The target was a TetR/AcrR family transcriptional regulator from Rhodobacterales.

Target sequence: MNERSFSTGTRMAQANISEPPVQPDHRSVEILDGVRRAFSEKGFDGASMQDLARSCGMSVGNFYRYFPSKAAIVAALILRDLAEMEQSFRAILASDDPLSGLRATVRFRVSEASCIGEGQLWAEITAAALRKAEISAVTTHMEHEIVGYLTAIFAKVKGIDPEAARDRYYPQAMLIIMLVKSASMHPAENSVTQTRLTDLLLRTIDRTIDDVAADDLKGRTYA

Its site was mostly helical. A largely nonpolar stretch, including Ala91, Ile92, Ala104, Phe108 and Ile116, led toward a charged region containing Glu30, Asp33, Arg37, Glu84 and Glu118. The starting design was a 64-residue minibinder that laid its first helix along this surface and brought its second against target residues from Phe108 to Ile116.

Starting sequence: NPLFNTKEDIEFLEEHARRLYEKKMRRVRFKFRVEGGKDLKQFRKDVREVKRQIRKLAKILLGV

Structure prediction before any mutation:
Amino acid sequence: MNERSFSTGTRMAQANISEPPVQPDHRSVEILDGVRRAFSEKGFDGASMQDLARSCGMSVGNFYRYFPSKAAIVAALILRDLAEMEQSFRAILASDDPLSGLRATVRFRVSEASCIGEGQLWAEITAAALRKAEISAVTTHMEHEIVGYLTAIFAKVKGIDPEAARDRYYPQAMLIIMLVKSASMHPAENSVTQTRLTDLLLRTIDRTIDDVAADDLKGRTYA
Amino acid sequence: NPLFNTKEDIEFLEEHARRLYEKKMRRVRFKFRVEGGKDLKQFRKDVREVKRQIRKLAKILLGV
Repeated sequence: MNERSFSTGTRMAQANISEPPVQPDHRSVEILDGVRRAFSEKGFDGASMQDLARSCGMSVGNFYRYFPSKAAIVAALILRDLAEMEQSFRAILASDDPLSGLRATVRFRVSEASCIGEGQLWAEITAAALRKAEISAVTTHMEHEIVGYLTAIFAKVKGIDPEAARDRYYPQAMLIIMLVKSASMHPAENSVTQTRLTDLLLRTIDRTIDDVAADDLKGRTYA
Repeated sequence: NPLFNTKEDIEFLEEHARRLYEKKMRRVRFKFRVEGGKDLKQFRKDVREVKRQIRKLAKILLGV
């Protein structure tokens, strides 16, 4: 499966109109790997711009040309992560059994979070969004795009118009997003309790998908 | 706990694991380059850790 990029925050809001996602600049993608490593080692607040530049193999002045602030860095990290998610969702939409593909993808993402764990950064970004409108706008756009992909999958499966699927299944799509996001922000541990929590989370997501699959379209349901 | 039952489910799992492996290896190669491109011991250690992480994830997903 080939990696695809997402547009900027504004252009992602327009992705449902006409333009395909634009591939991120190769240099900026590599710089974000250094940034992510520095945040992982020092924390979001603990990593200075000098730390970030060093982790990217750059002078501070050159680094500032790409990223004038930590908020700009967060926006870039979110857009790259959204581009990776979009690639997965497009593969699901193209498959013969989109619901099976969705279940597999969700199980992979939740299982990855439970055993590999990079969730501290996302928790810090979520907190920053409470104080910084630029970050909030990008995180809101990310959720909007993911809702769009989930409800597009539901539209294909149910054989209904995308707008109708969005109206009808927005709660199910949002619940899936909330549960996967929560799993991504929990510390990764190998314990019996963590395994039982992960299993319960996955069953809850499966039931939510089951509710969409079983919906007979004859009335409004909230299950 | 078997998580996947169908050939299509397994194919999605394998593709996601491959993409995660490639993403983590991209990060390892970038780190190696930024740190001077000379510490082969650390590079090999980082590669082994990525492989260990992917194997651990596969065990969780496949229930083995």

Every structure and binding effect described here was predicted by computation, not measured. Each variant was made from, and compared with, the best design at that point, called the parent.

The first variant changed Leu13 to Phe in the binder's first helix and was predicted to be strongly beneficial. Both side chains rested against target Phe108, but the binder shifted, and its Phe12 left target Ala91 for Ala104, Thr105 and Phe108. The larger aromatic ring may have seated this part of the helix better on the nonpolar surface. This variant became the parent.

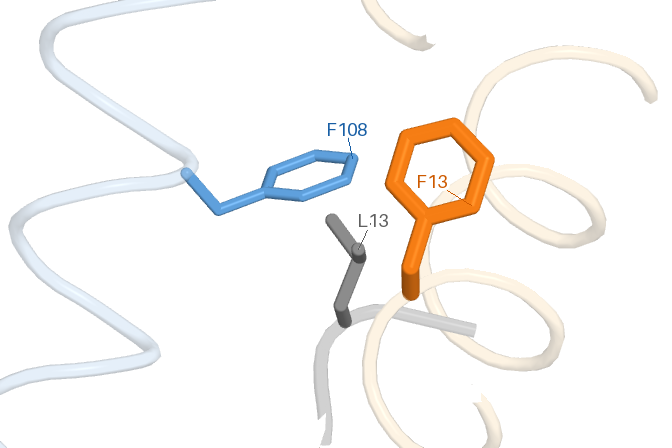
Leu13 to Phe beside target Phe108, with the old side chain in gray, the new one in orange and the target residue in blue. The close-ups each come from a single predicted structure, whose polar contacts are dashed; the description keeps to bonds found in a majority of the models.

Lys24 to Val, further along that helix, was expected to give a much weaker binder. The lysine had lain against target Ile116, and with valine no reliable binding arrangement emerged. Valine is short, uncharged and a poor helix former, so lost reach, lost attraction to nearby target Glu118 or a less stable helix could each have contributed.

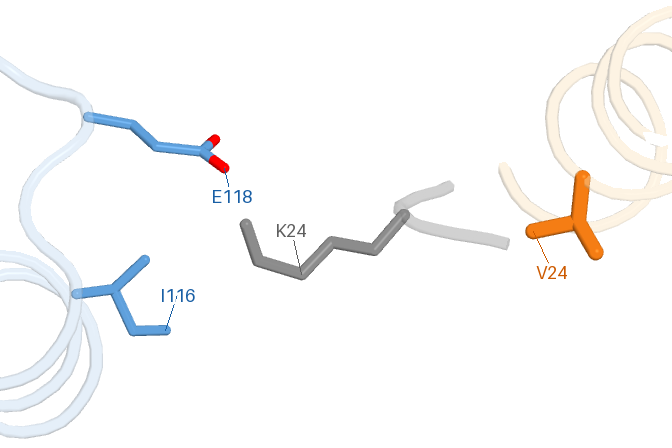
Lys24 to Val, overlaid on the parent's pose, with target Ile116 and Glu118.

Ala17 to Leu, also in the first helix, was predicted to be strongly deleterious. Alanine had only grazed target Phe108, and leucine found no lasting partner. The binder moved, separating its Phe4 from target Ala104 and its Phe12 from target Phe108. In this parent, the extra bulk apparently disturbed the fit.

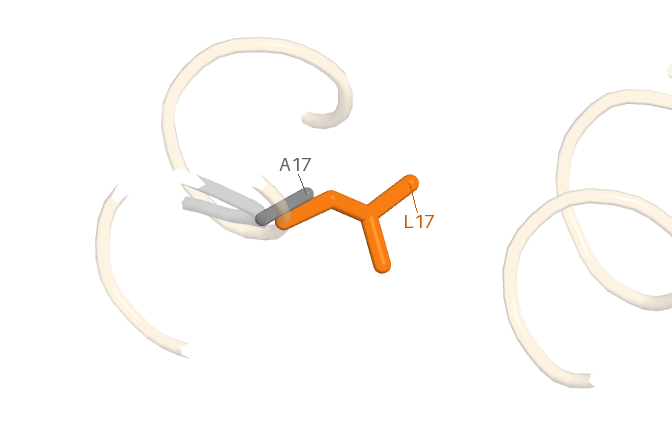
Ala17 to Leu, with the parent overlaid on the new pose.

For Glu35 to Leu, late in the first helix, the prediction was neutral, and the parent was kept. A salt bridge to target Arg37 disappeared, and binder Arg27 came near the similarly charged target Arg80. The bridge seemed to contribute little, as is common for ion pairs that compete with water.

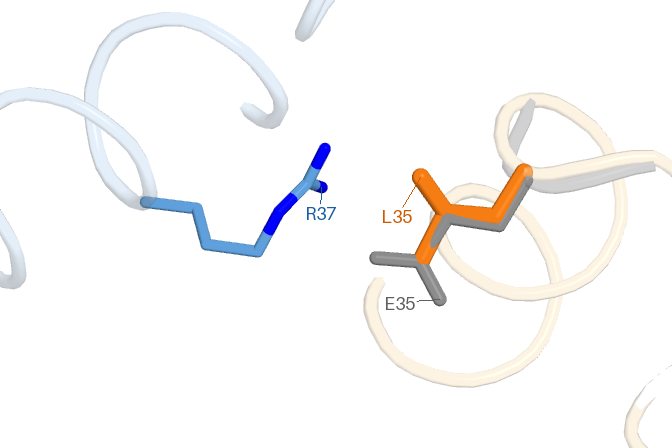
Glu35 to Leu with target Arg37.

Changing Glu15 to Met in the first helix made no appreciable difference to predicted binding. Glutamate had lacked a consistent partner, whereas methionine reached target Ala91. Meanwhile, binder Phe12 exchanged target Thr105 and Phe108 for Ile92, Ser95 and Gly101, and binder Val34 left target Gly57. Gains and losses may have cancelled, and the mutation was not retained.

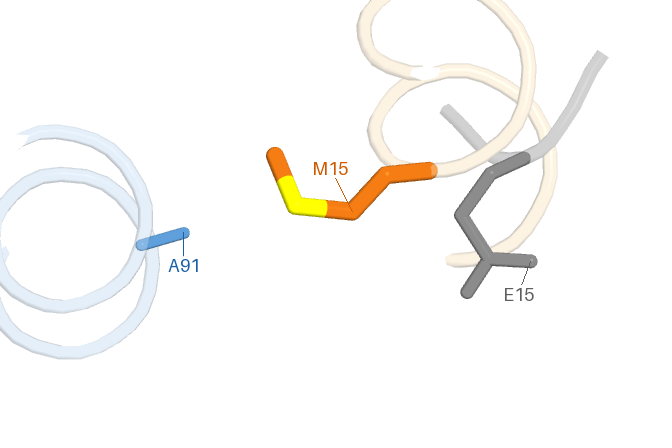
Glu15 to Met with target Ala91.

The variant carrying Ala17 to Asp was expected to be a far weaker binder. It replaced a methyl group at the edge of target Phe108 with a carboxylate, and the binder could no longer be placed with confidence. A plausible cause was the cost of stripping water from a charge beside a nonpolar ring.

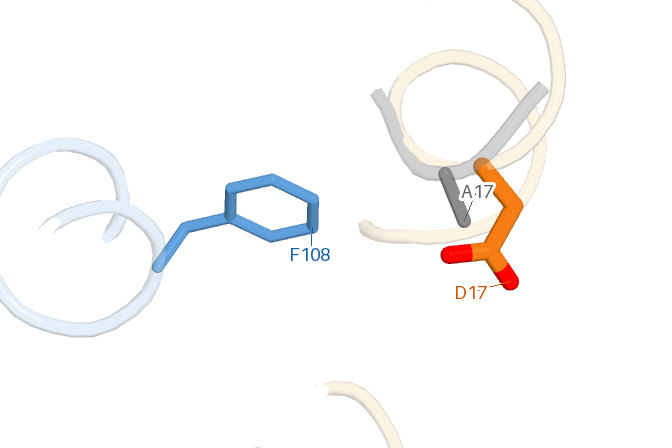
Ala17 to Asp, overlaid on the parent's pose, with target Phe108.

Glu8 to Thr and Asp9 to Glu, made together early in the first helix, were predicted to be beneficial. Neither old residue had held a steady contact in the parent. Now Thr8 met target Asp97 and Ser100, and the longer Glu9 reached target Ser100 and Ala104. Binder Phe12 moved from target Thr105 and Phe108 to Ala91, Ile92 and Ser95, while binder Val34 lost target Cys56. The pair may have secured this end of the helix, although their contributions could not be separated. Both were carried forward.

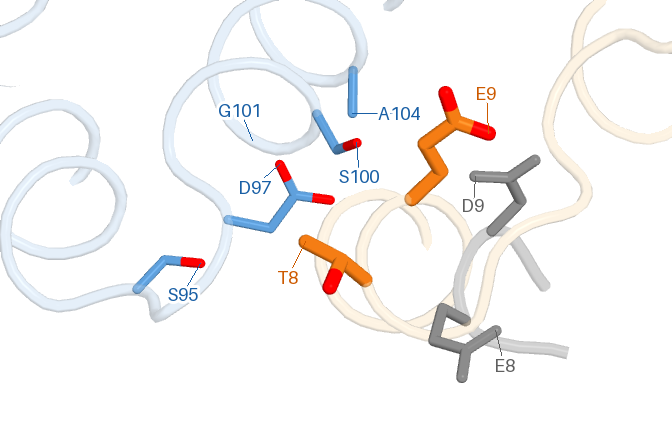
Glu8 to Thr and Asp9 to Glu among target Ser95, Asp97, Ser100, Gly101 and Ala104.

Combining Phe4 to Gly, in the binder's opening loop, with Ala17 to Leu was expected to give a stronger binder. Glycine gave up the ring's contacts with target Ala104 and Arg107, and binder Phe13 moved onto those residues. Leu17 lay against target Phe108, as alanine had, while binder Phe13 and Leu57 left that ring and binder Phe12 left target Ala104. Leu17 alone had been predicted to do considerable harm in an earlier parent, so its effect probably depended on its neighbors. Removing Phe4 may have allowed a rearrangement that accommodated it, though the mutations at positions 8 and 9 could also have mattered. This variant became the parent.

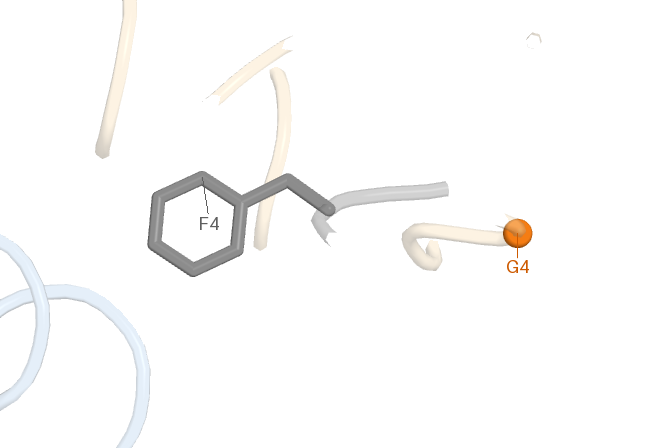
Phe4 to Gly, with the previous parent overlaid on the new pose.

In the second helix, Leu61 to Trp was predicted to be deleterious. Leucine had touched target Arg107 and Phe108, but tryptophan kept only Arg107. Elsewhere, binder Thr6 gained a hydrogen bond to target Ser100, and binder Phe30 lost target Gly34. The broad, rigid indole perhaps fitted less well beside the target's ring.

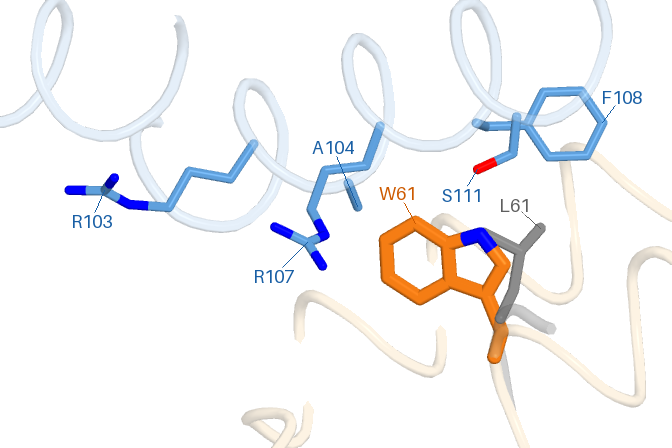
Leu61 to Trp with target Arg103, Ala104, Arg107, Phe108 and Ser111.

A weaker binder was expected when Glu9 was changed to Tyr. The new side chain kept target Ala104 but traded Ser100 for Arg103, and a distant salt bridge formed between binder Glu35 and target Arg37. Losing the serine contact may have mattered, but these exchanges did not clearly explain the decline.

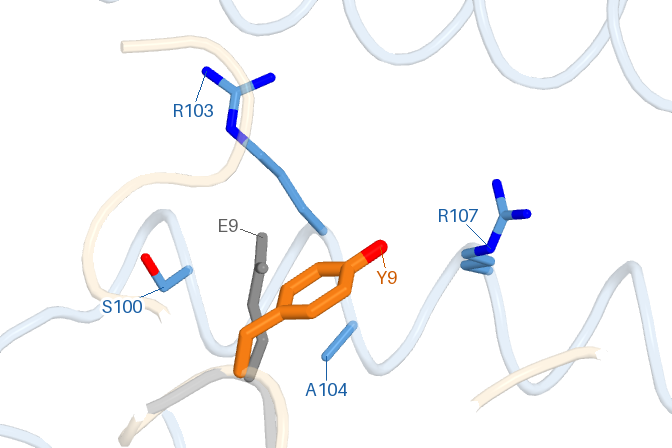
Glu9 to Tyr with target Ser100, Arg103, Ala104 and Arg107.

His16 to Met and Lys31 to Glu, both in the first helix, were together predicted to be severely deleterious. His16 had hydrogen-bonded to target Thr105 and nestled against Thr105 and Phe108, while Lys31 had lain along target Arg37. The variant had no dependable pose. Methionine lacks histidine's ring and its hydrogen-bonding nitrogens, which offered one explanation, but either mutation could have been responsible.

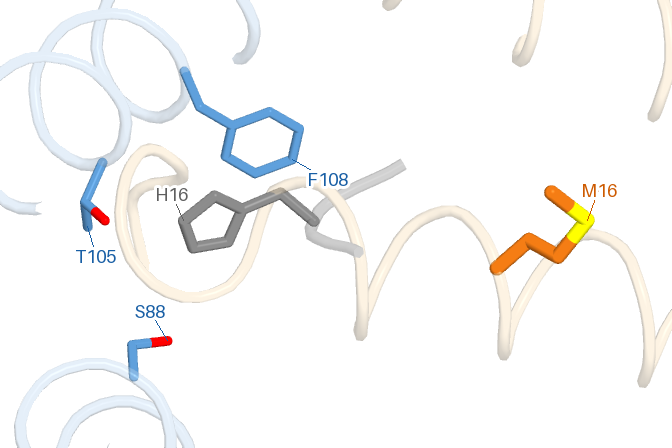
His16 to Met, overlaid on the parent's pose, with target Ser88, Thr105 and Phe108.

Lys23 to Arg, midway along the first helix, was predicted to be neutral and was not kept. Arginine preserved the salt bridge to target Glu84 and added one to Glu112, but also approached target Arg109. Repulsion may have offset the added attraction.

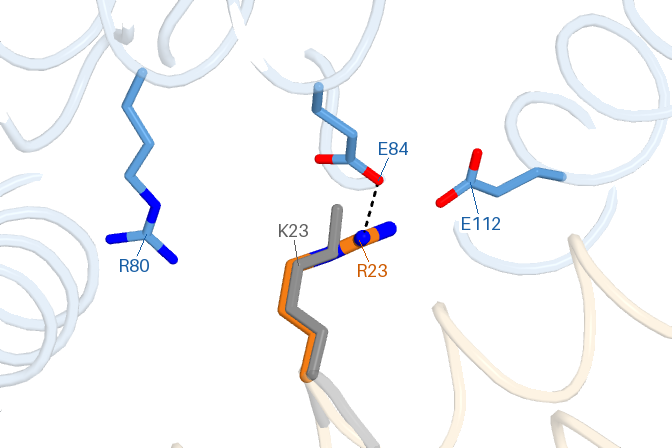
Lys23 to Arg with target Arg80, Glu84 and Glu112.

With Phe12 to Ser, the design was expected to be a much weaker binder. The phenyl ring had covered target Ala91, Ile92, Ser95 and Gly101, and without it no convincing complex was obtained. A small polar side chain presumably could not replace that hydrophobic anchor.

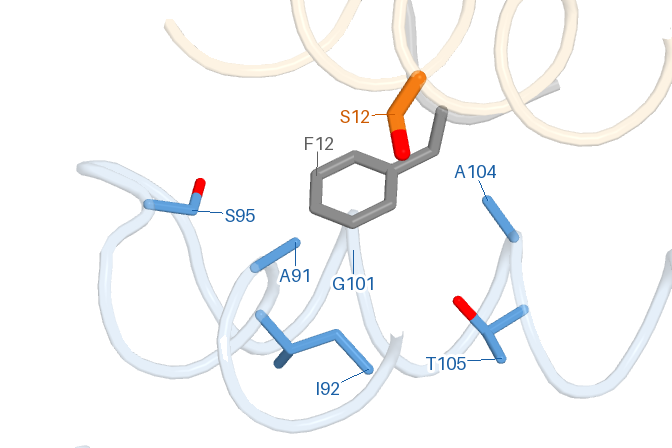
Phe12 to Ser, overlaid on the parent's pose, with target residues including Ala91, Ile92, Ser95 and Gly101.

The prediction for Phe12 to Tyr together with Phe13 to Asp was strongly deleterious. Tyr12 kept target Gly101 and reached Ala104, but lost Ala91, Ile92 and Ser95. Asp13 formed a salt bridge with target Arg107 in place of the ring's packing against Ala104 and Arg107. Binder Thr8 also lost target Asp97 and Ser100, and binder Glu9 lost that serine. The ion pair apparently did not repay the lost packing, though neither mutation could be blamed alone.

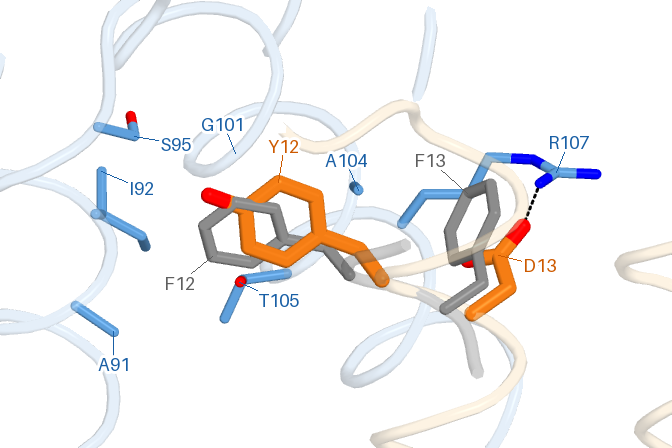
Phe12 to Tyr and Phe13 to Asp with target residues including Ala91, Ile92, Gly101, Ala104 and Arg107.

Pairing His16 to Met with Lys56 to Glu, in the second helix, was expected to weaken binding greatly. In the parent, His16 had engaged target Thr105 and Phe108, while Lys56 had touched target Cys115 and hydrogen-bonded to target Asn190. The variant's placement was uncertain. That both Met16 variants fared so poorly suggested a role for the histidine, but each also reversed a charge, so the cause remained unresolved.

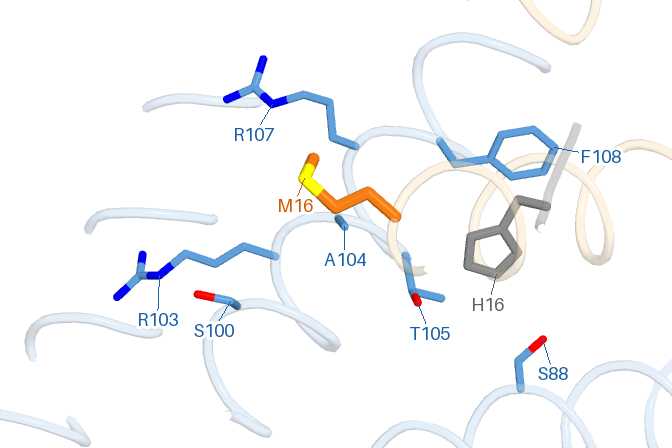
His16 to Met, overlaid on the parent's pose, with target residues including Ser88, Thr105 and Phe108.

The best design overall carried Phe4 to Gly, Glu8 to Thr, Asp9 to Glu, Leu13 to Phe and Ala17 to Leu. It had a confidently modelled interface and was expected to be a far stronger binder than the starting design.

Final sequence: NPLGNTKTEIEFFEEHLRRLYEKKMRRVRFKFRVEGGKDLKQFRKDVREVKRQIRKLAKILLGV

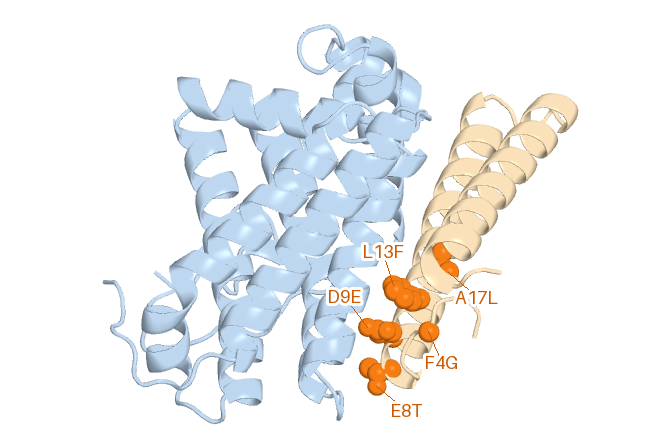
The final complex, with the target in pale blue, the binder in pale orange and side chains that differ from the start as orange spheres.

Against this target, the predictions favored phenyl rings at binder positions 12 and 13, the first on the target patch around Ile92 and the second on Ala104 and Arg107. They favored binder Thr8 and Glu9 as a pair near target Ser100, and Leu17 only in the company of that pair and Gly4. They also supported keeping binder Lys24 by target Ile116 and Glu118, binder Leu61 by target Phe108 and, less directly, binder His16 by target Thr105. Binder position 23 accepted either lysine or arginine opposite target Glu84. Binder Arg26, Arg27 and Arg33 paired with the target's acidic residues, and binder Leu20, Phe30 and Leu57 supplied further packing, but none of these was varied.

The predictions argued against small polar replacements in the binder's aromatic pair, aspartate at position 17, valine at 24, tyrosine at 9 and tryptophan at 61. Overall, they favored well-fitted packing along the target's nonpolar stretch over extra bulk or additional salt bridges.